The binder covers a mostly helical patch on a bacterial DUF5615 domain-containing protein. An arginine and a pair of threonines give this surface its polar character, while proline, valine and methionine side chains offer nonpolar packing. The binder is a nanobody, and residues are numbered sequentially along each chain, not by an antibody scheme.

Target sequence: MRLLFDQNLPPRLVTTLVTMYPGSVHVSMVGFDRAADRLVSDYACDHGYIVVTKDADFTELALASGSGLKVVWLRLGNCTTSKIEMVLRDCREAISRLGEDPDARVLSLE

Starting nanobody: QVQLQESGGGLVQPGGSLRLSCAASGFNSEHGFGGWFRQAPGKEREFVAASVWVTGISNYADSVKGRFTISTDNAKNTVYLQMNSLNSGDTAVYYCAAGDLDDGFGYRESYYAYWGQGTQVTVSS

In silico complex, binder last:
Amino acid sequence: MRLLFDQNLPPRLVTTLVTMYPGSVHVSMVGFDRAADRLVSDYACDHGYIVVTKDADFTELALASGSGLKVVWLRLGNCTTSKIEMVLRDCREAISRLGEDPDARVLSLE
Amino acid sequence: QVQLQESGGGLVQPGGSLRLSCAASGFNSEHGFGGWFRQAPGKEREFVAASVWVTGISNYADSVKGRFTISTDNAKNTVYLQMNSLNSGDTAVYYCAAGDLDDGFGYRESYYAYWGQGTQVTVSS
């Protein structure tokens, strides 16, 4: 199960979460550090990533008809990198179910 | 104190291979990455490749994709560049560099806090 971290998330999450989410990347590591959300979405679908974001715009893309995009929407407000890490660790099973369920599109985490 | 030391440069015929090594003494970042840049005579220094130490995630300049492979040995604090199918356009001084993901990752020199002195690679017919 591989995560794609959006531009607004810290790239160090890739390394701090490497054991639990091996193969995960940040958009800067795949050349999309300034890419439009649709390009990031297309990349995630093509390569089997779940997008992790604080941005509601990705949830709109995931819910659009014909989309294969899966999104973890972090509704954490102003928070630390440590808080983001903790939430992603604690919700591993929910995130796994998001990835496995062909009808699931968005998981909101608070 | 962080010091980067390149080795493995030299003279090679077109179509040949070289393997560059970079020992990164004193570098202790769990969020670290290493990379390679090169500078041909009369040209600006350009990005070649970078890799995240812990994960092995790598990014390459288009001009070297499929020919060069960056790799890391975290236990030895060493980053490598395997260079295959060399051509005259690859002649340059190659610099090892290292940075921390907190400062960014990718092709920009400003993401790299530490630099080696460079090693010459010459591809001659």

All structures and effects on binding here come from a computational model's assessment of the interface, and none is measured.

At the start, H31 in the binder's CDR1 lies against target R12 and T16 and hydrogen bonds to T15. In CDR2, V52, V54, T55 and I57 together cover target T15, V18, V25 and M29. In CDR3, L101 spans target P11, R12 and M29, D102 forms a salt bridge with target R12, F105 rests on target M29, and R108 sits near target R34. Each step mutates the parent, meaning the best design so far.

## Step 1: H31N+V54I

With H31N+V54I, predicted affinity falls. Asparagine removes the ring that lies on target R12 and T16, and isoleucine adds bulk beside target V18. The model cannot place this variant reliably, so neither mutation can be singled out.

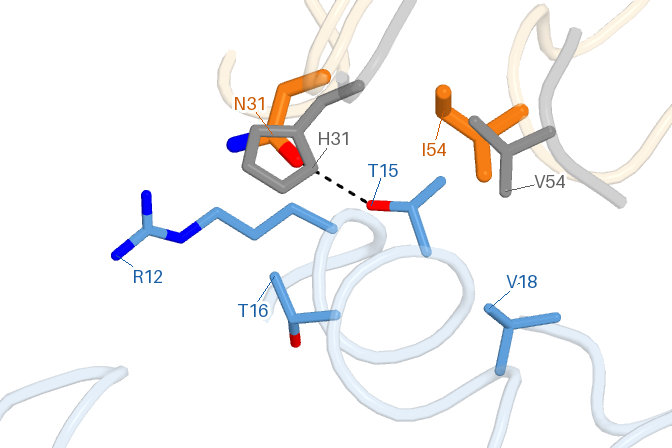
H31N+V54I, with the old side chains in gray, the new in orange, and target R12, T15, T16 and V18 in blue. In every panel, a dashed line is a polar contact in that particular model; some don't hold up in repeat predictions, and the text doesn't count them.

## Step 2: F105M

Predicted affinity is lower for F105M, in CDR3. The parent's phenylalanine meets target M29, and the variant has no dependable binding mode. Aromatic rings pair well with methionine, and a flexible chain probably offers a poorer surface.

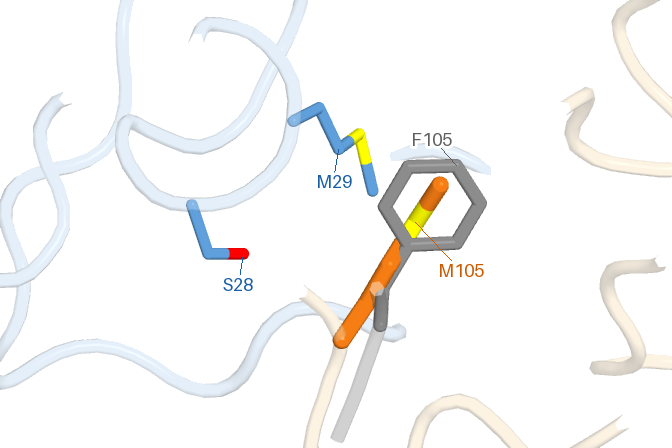
F105M beside target S28 and M29.

## Step 3: E30N+H31F

The CDR1 pair E30N+H31F lowers predicted affinity and leaves the docking uncertain. Binder E30 only grazes target T15, whereas H31 hydrogen bonds to it. Phenylalanine keeps a ring but cannot make that bond, which may contribute to the loss.

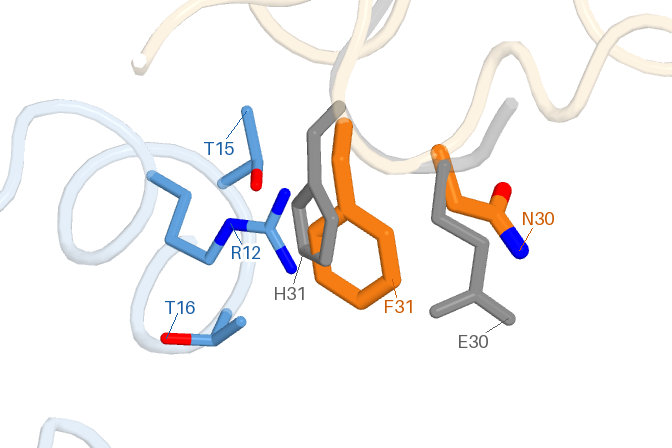
E30N+H31F with target R12, T15 and T16.

## Step 4: T55V+L101V

With T55V+L101V, predicted affinity rises, and this variant becomes the parent. V55 keeps threonine's contacts with target T15 and V18 and adds V14, while V101 still reaches target P11, R12 and M29. Nearby, binder D100 gains a salt bridge to target R12, and D102 a hydrogen bond to that residue's backbone. Trading a hydroxyl for a methyl at position 55 plausibly suits the neighboring target valines, though the two mutations are not tested apart.

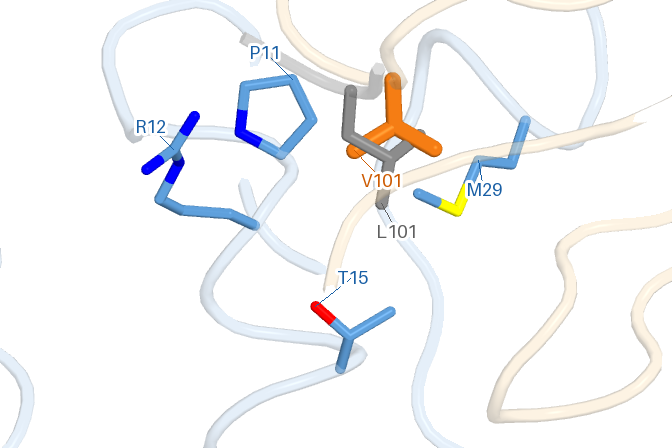
L101V among target P11, R12, T15 and M29.

## Step 5: V55I+D100L+D102N+Y111V

Predicted affinity falls sharply with V55I+D100L+D102N+Y111V. Both aspartates that pair with target R12 lose their charge, position 55 grows, and a tyrosine that brushes target D33 is removed. Lost charge pairing is a plausible cause, but there is no trustworthy complex to confirm it.

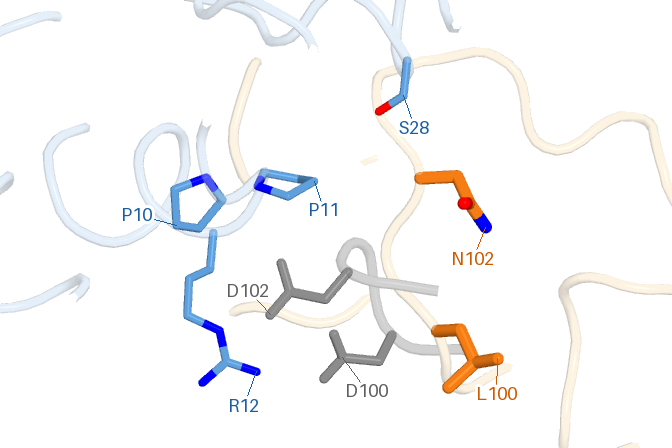
D100L+D102N, laid onto the parent's pose, near target P10, P11, R12 and S28.

## Step 6: V52L+D102Y

For V52L+D102Y, predicted affinity is much lower, and the binder's placement is unresolved. In the parent, V52 only skims target T15 and M29, while D102 holds target R12 by packing, a salt bridge and a hydrogen bond to its backbone. The bulky, neutral tyrosine therefore seems the likelier problem.

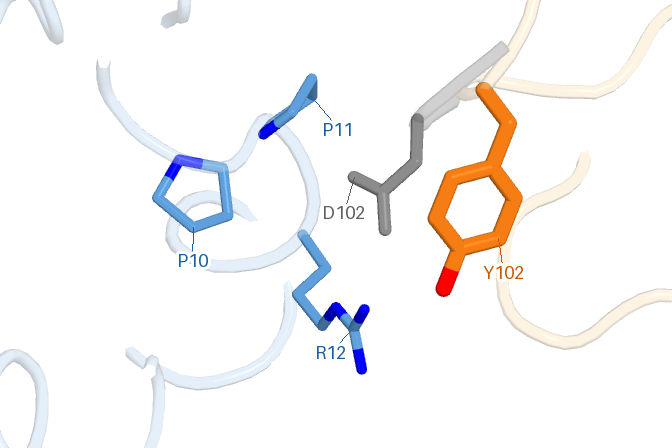
D102Y next to target P10, P11 and R12.

## Step 7: I57F+D100G

I57F+D100G brings a steep fall in predicted affinity. Phenylalanine may crowd the spot where I57 fits against target V25 and M29. Glycine removes a salt bridge to target R12 and could loosen CDR3. Without a reliable structure, these explanations cannot be separated.

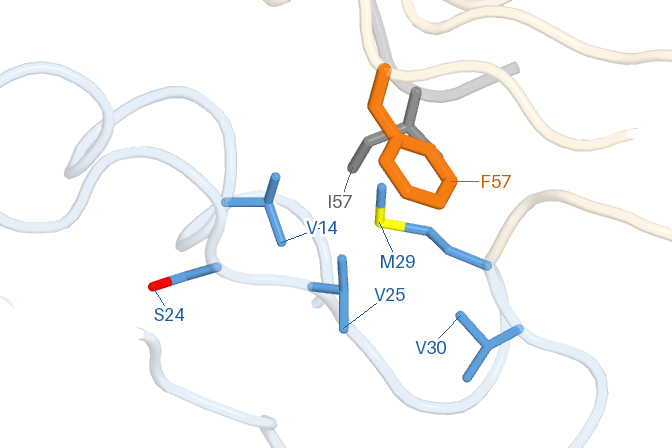
I57F with target V14, S24, V25, M29 and V30.

## Step 8: H31N+V55T+I57V+V101L

Predicted affinity is far lower with H31N+V55T+I57V+V101L. The set reverses step 4, removes the histidine ring from target R12 and T16, and shortens the side chain on target V25 and M29. Several packing losses may add up, although the model settles on no clear arrangement.

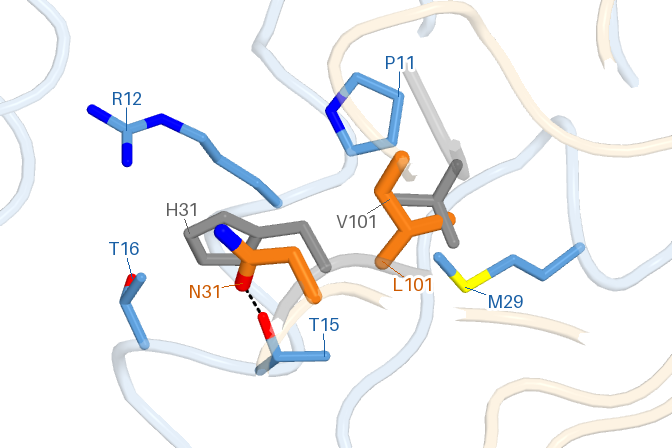
H31N+V101L against target P11, R12, T15, T16 and M29.

## Step 9: S58T+D100Q

Predicted affinity is higher with S58T+D100Q, and both mutations carry forward. Position 58 in CDR2 has no consistent target contact before or after. Q100 gives up the salt bridge to target R12, while binder H31 gains packing on target T15. These contacts do not readily explain the gain, but they suggest that the bridge from position 100 is dispensable, making its loss a weak explanation for steps 5 and 7.

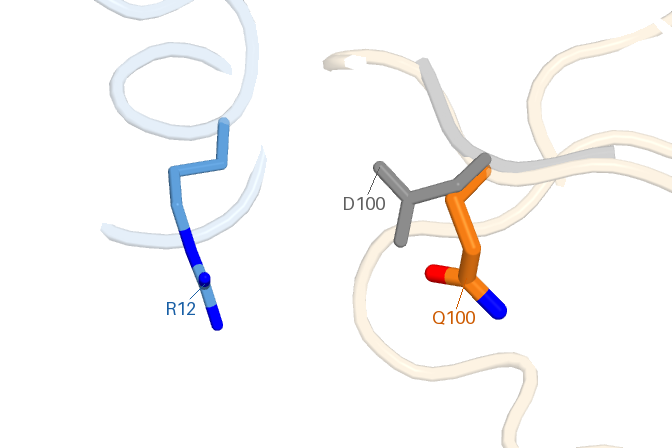
D100Q beside target R12.

## Step 10: W53L

W53L leaves predicted affinity about the same, and the parent is kept. Neither side chain at this CDR2 position engages the target steadily, which may be why such a large change in size is tolerated.

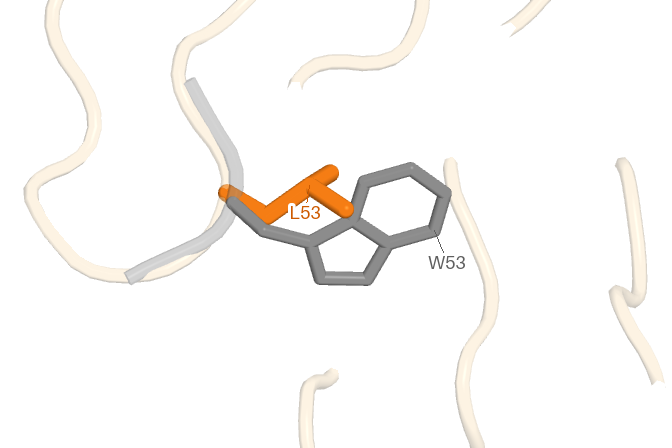
W53L, with no target residue close enough to draw.

## Step 11: E30D+V54I+I57P+V101Y

With E30D+V54I+I57P+V101Y, predicted affinity falls a long way, and no credible pose emerges. Binder E30 and V54 make only glancing contacts in the parent, but I57 and V101 both press on target M29. Proline could distort CDR2, and tyrosine may be too large for the space by target P11 and R12.

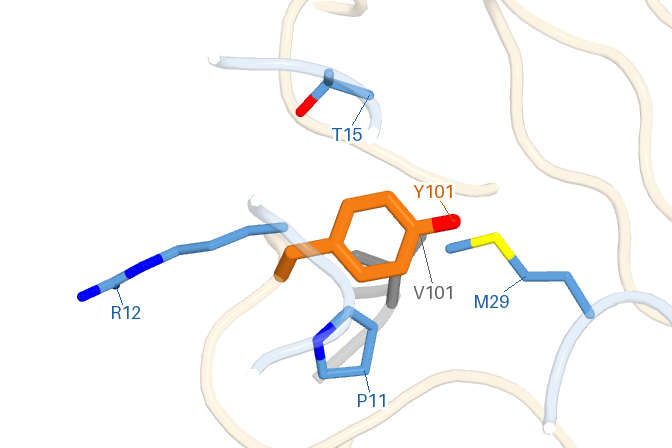
V101Y among target P11, R12, T15 and M29.

## Step 12: W53L+V54L+V101L+R108K

W53L+V54L+V101L+R108K raises predicted affinity and becomes the parent. L54 settles onto target T15 and V18, which valine hardly reaches, and L101 adds target T15 to its contacts with P11, R12 and M29. L53 stays off the interface, and K108 puts a positive charge near target R34.

In exchange, binder V55 loses target V14 and T15, and D102 loses its hydrogen bond to the target R12 backbone. The leucines' longer reach may outweigh these losses. Since opposite swaps at position 101 appear in the gains here and in step 4, neither leucine nor valine is clearly preferred.

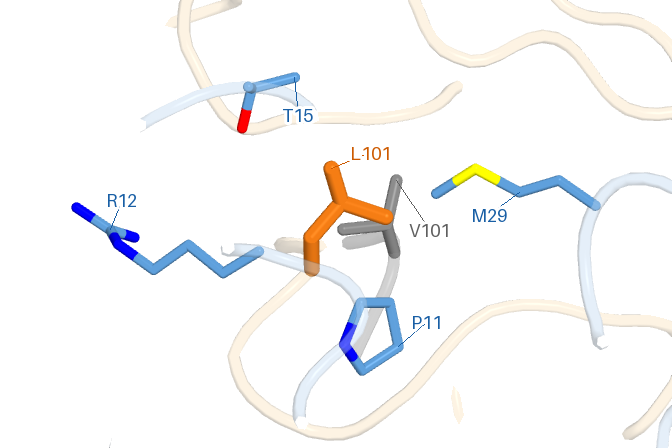
V101L with target P11, R12, T15 and M29.

## Step 13: N59V+F105I

Predicted affinity is much lower for N59V+F105I. In the parent, N59 in CDR2 hydrogen bonds to the backbone of target S28, while F105 covers target S28 and M29 and bonds to S28 through its own backbone. Both replacements touch M29, but neither holds S28. Nonpolar contact with the methionine apparently cannot make up for that loss.

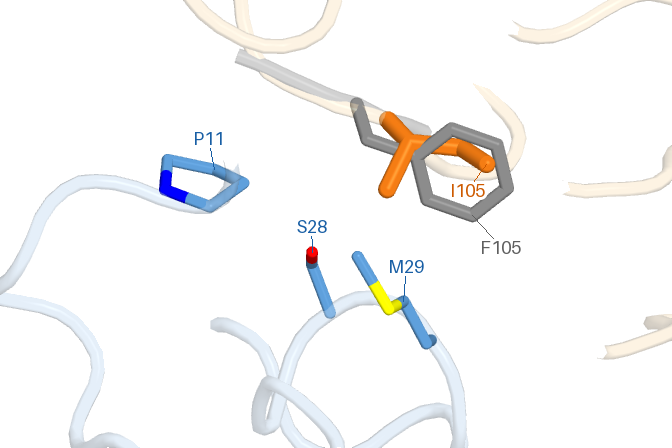
F105I near target P11, S28 and M29.

## Step 14: H31D

H31D alone sends predicted affinity sharply lower. Aspartate keeps the hydrogen bond to target T15 and even gains a salt bridge with R12, but the histidine's packing on target R12, T15 and T16 is gone. The ring's fit appears to be worth more here than an added charge pair.

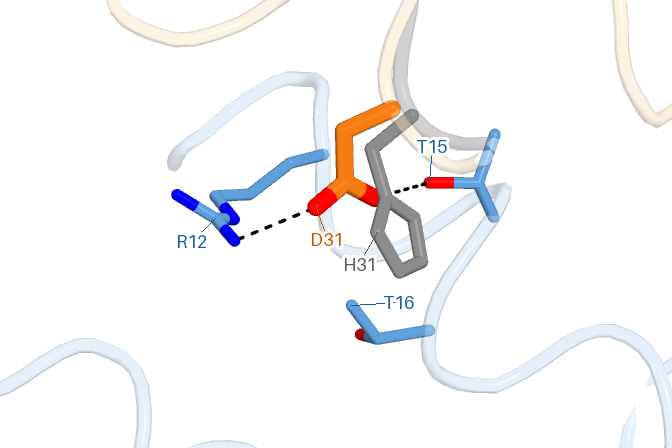
H31D facing target R12, T15 and T16.

## Step 15: H31R+L54W+T58I+D102Y

Predicted affinity falls heavily with H31R+L54W+T58I+D102Y. In the parent's geometry, R31 would bring a positive charge toward target R12 just as Y102 removes the salt bridge to it. Tryptophan could also crowd target T15 and V18, while position 58 is peripheral. The modelled complex is too uncertain to check these ideas.

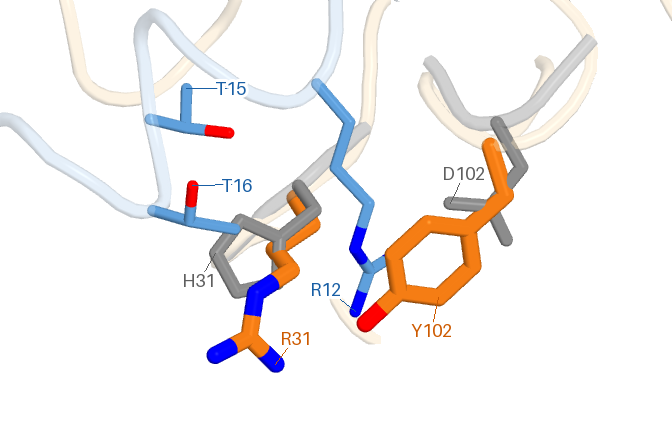
H31R+D102Y, laid onto the parent's pose, with target R12, T15 and T16.

## Step 16: K108E

With K108E, in CDR3, predicted affinity rises, and the mutation is kept. Lysine sits close to the like charge of target R34, whereas glutamate makes no lasting target contact. The gain therefore probably reflects relief of repulsion, since no new salt bridge appears. Binder N59 also picks up a hydrogen bond to the backbone of target M29.

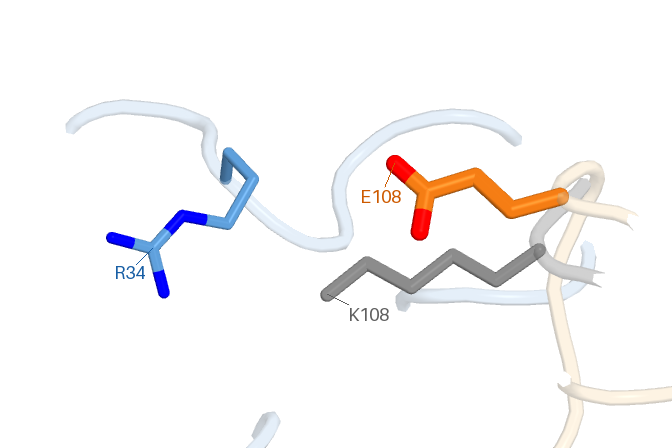
K108E and target R34.

## Step 17: S110D

Predicted affinity is essentially unchanged by S110D, so the parent stays. Neither residue at this CDR3 position has a regular partner on the target. Extra negative charge in the loop does not seem to help by itself.

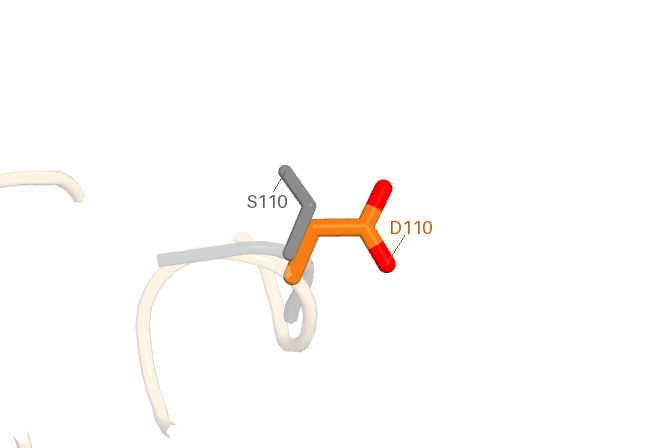
S110D, with no target residue near enough to show.

## Step 18: H31D+V55S+G99S+Y107F

For H31D+V55S+G99S+Y107F, predicted affinity is far lower. D31 lies against target R12 and forms a salt bridge with it, but loses T15 and T16. Binder L101 also loses target T15 and M29. S55 still meets target V18, while positions 99 and 107 make little or no contact. Given step 14, H31D could account for much of the drop.

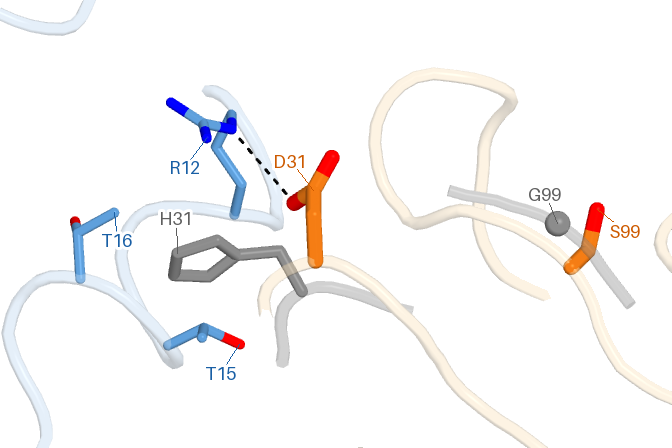
H31D+G99S with target R12, T15 and T16.

## Step 19: V55P+N59R

V55P+N59R lowers predicted affinity by a wide margin. Proline leaves target V18 and only brushes T15, and binder L54 loses its own packing on that threonine. R59 shifts its hydrogen bond from the backbone of target M29 to that of S28 and adds a salt bridge with target D33. As in step 14, a new charge pair seems unable to offset lost packing, though the two mutations are not separated.

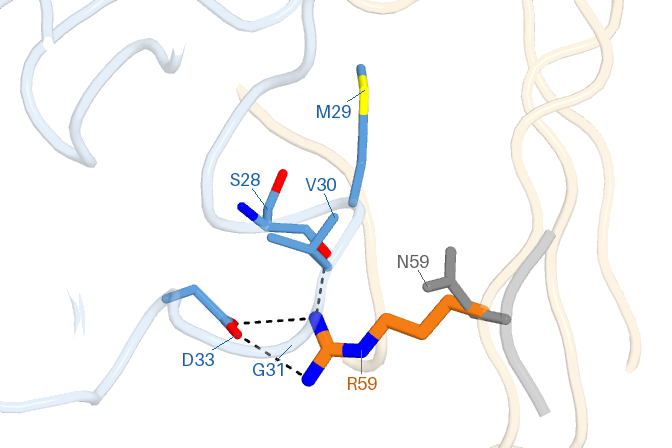
N59R beside target S28, M29, V30, G31 and D33.

## What the target wants

The best design overall is the one from step 16, with much higher predicted affinity than the start and a confidently modelled interface. It carries W53L+V54L+T55V+S58T+D100Q+R108E, with position 101 back at its original leucine.

Final nanobody: QVQLQESGGGLVQPGGSLRLSCAASGFNSEHGFGGWFRQAPGKEREFVAASVLLVGITNYADSVKGRFTISTDNAKNTVYLQMNSLNSGDTAVYYCAAGQLDDGFGYEESYYAYWGQGTQVTVSS

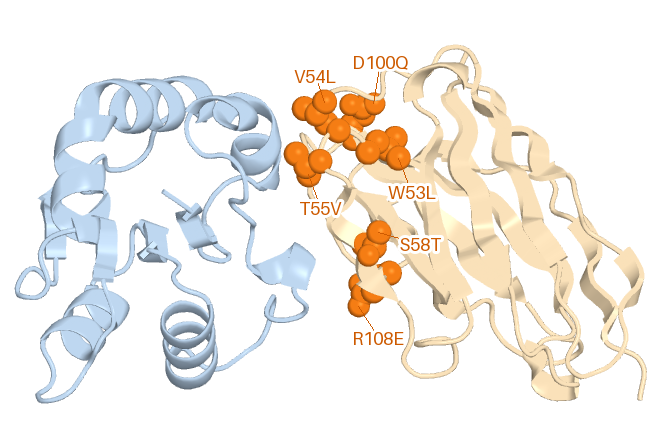
The whole final complex, with the target in pale blue, the binder in pale orange and the side chains that differ from the start as orange spheres.

Around target R12, T15 and T16, the predictions favor histidine at binder position 31, where it supplies both packing and a hydrogen bond. They also favor keeping binder D102 paired with target R12, although it is only ever replaced alongside other mutations.

Around target M29, they favor an aromatic ring at binder position 105, medium-sized aliphatic side chains at 52, 57 and 101, and an asparagine at 59 that can bond to the target backbone. Binder L54 and V55 extend the nonpolar cover over target T15 and V18. Apart from F105, these preferences rest on combined mutations and are less certain. Binder positions 53 and 110 tolerate the changes tried, and position 100 needs no charge.

The predictions argue against a positive charge at binder position 108, near target R34, and against giving up close packing to gain a salt bridge. Every variant that puts proline or a new, bulky aromatic residue at a contact position also has lower predicted affinity, though each carries other mutations too.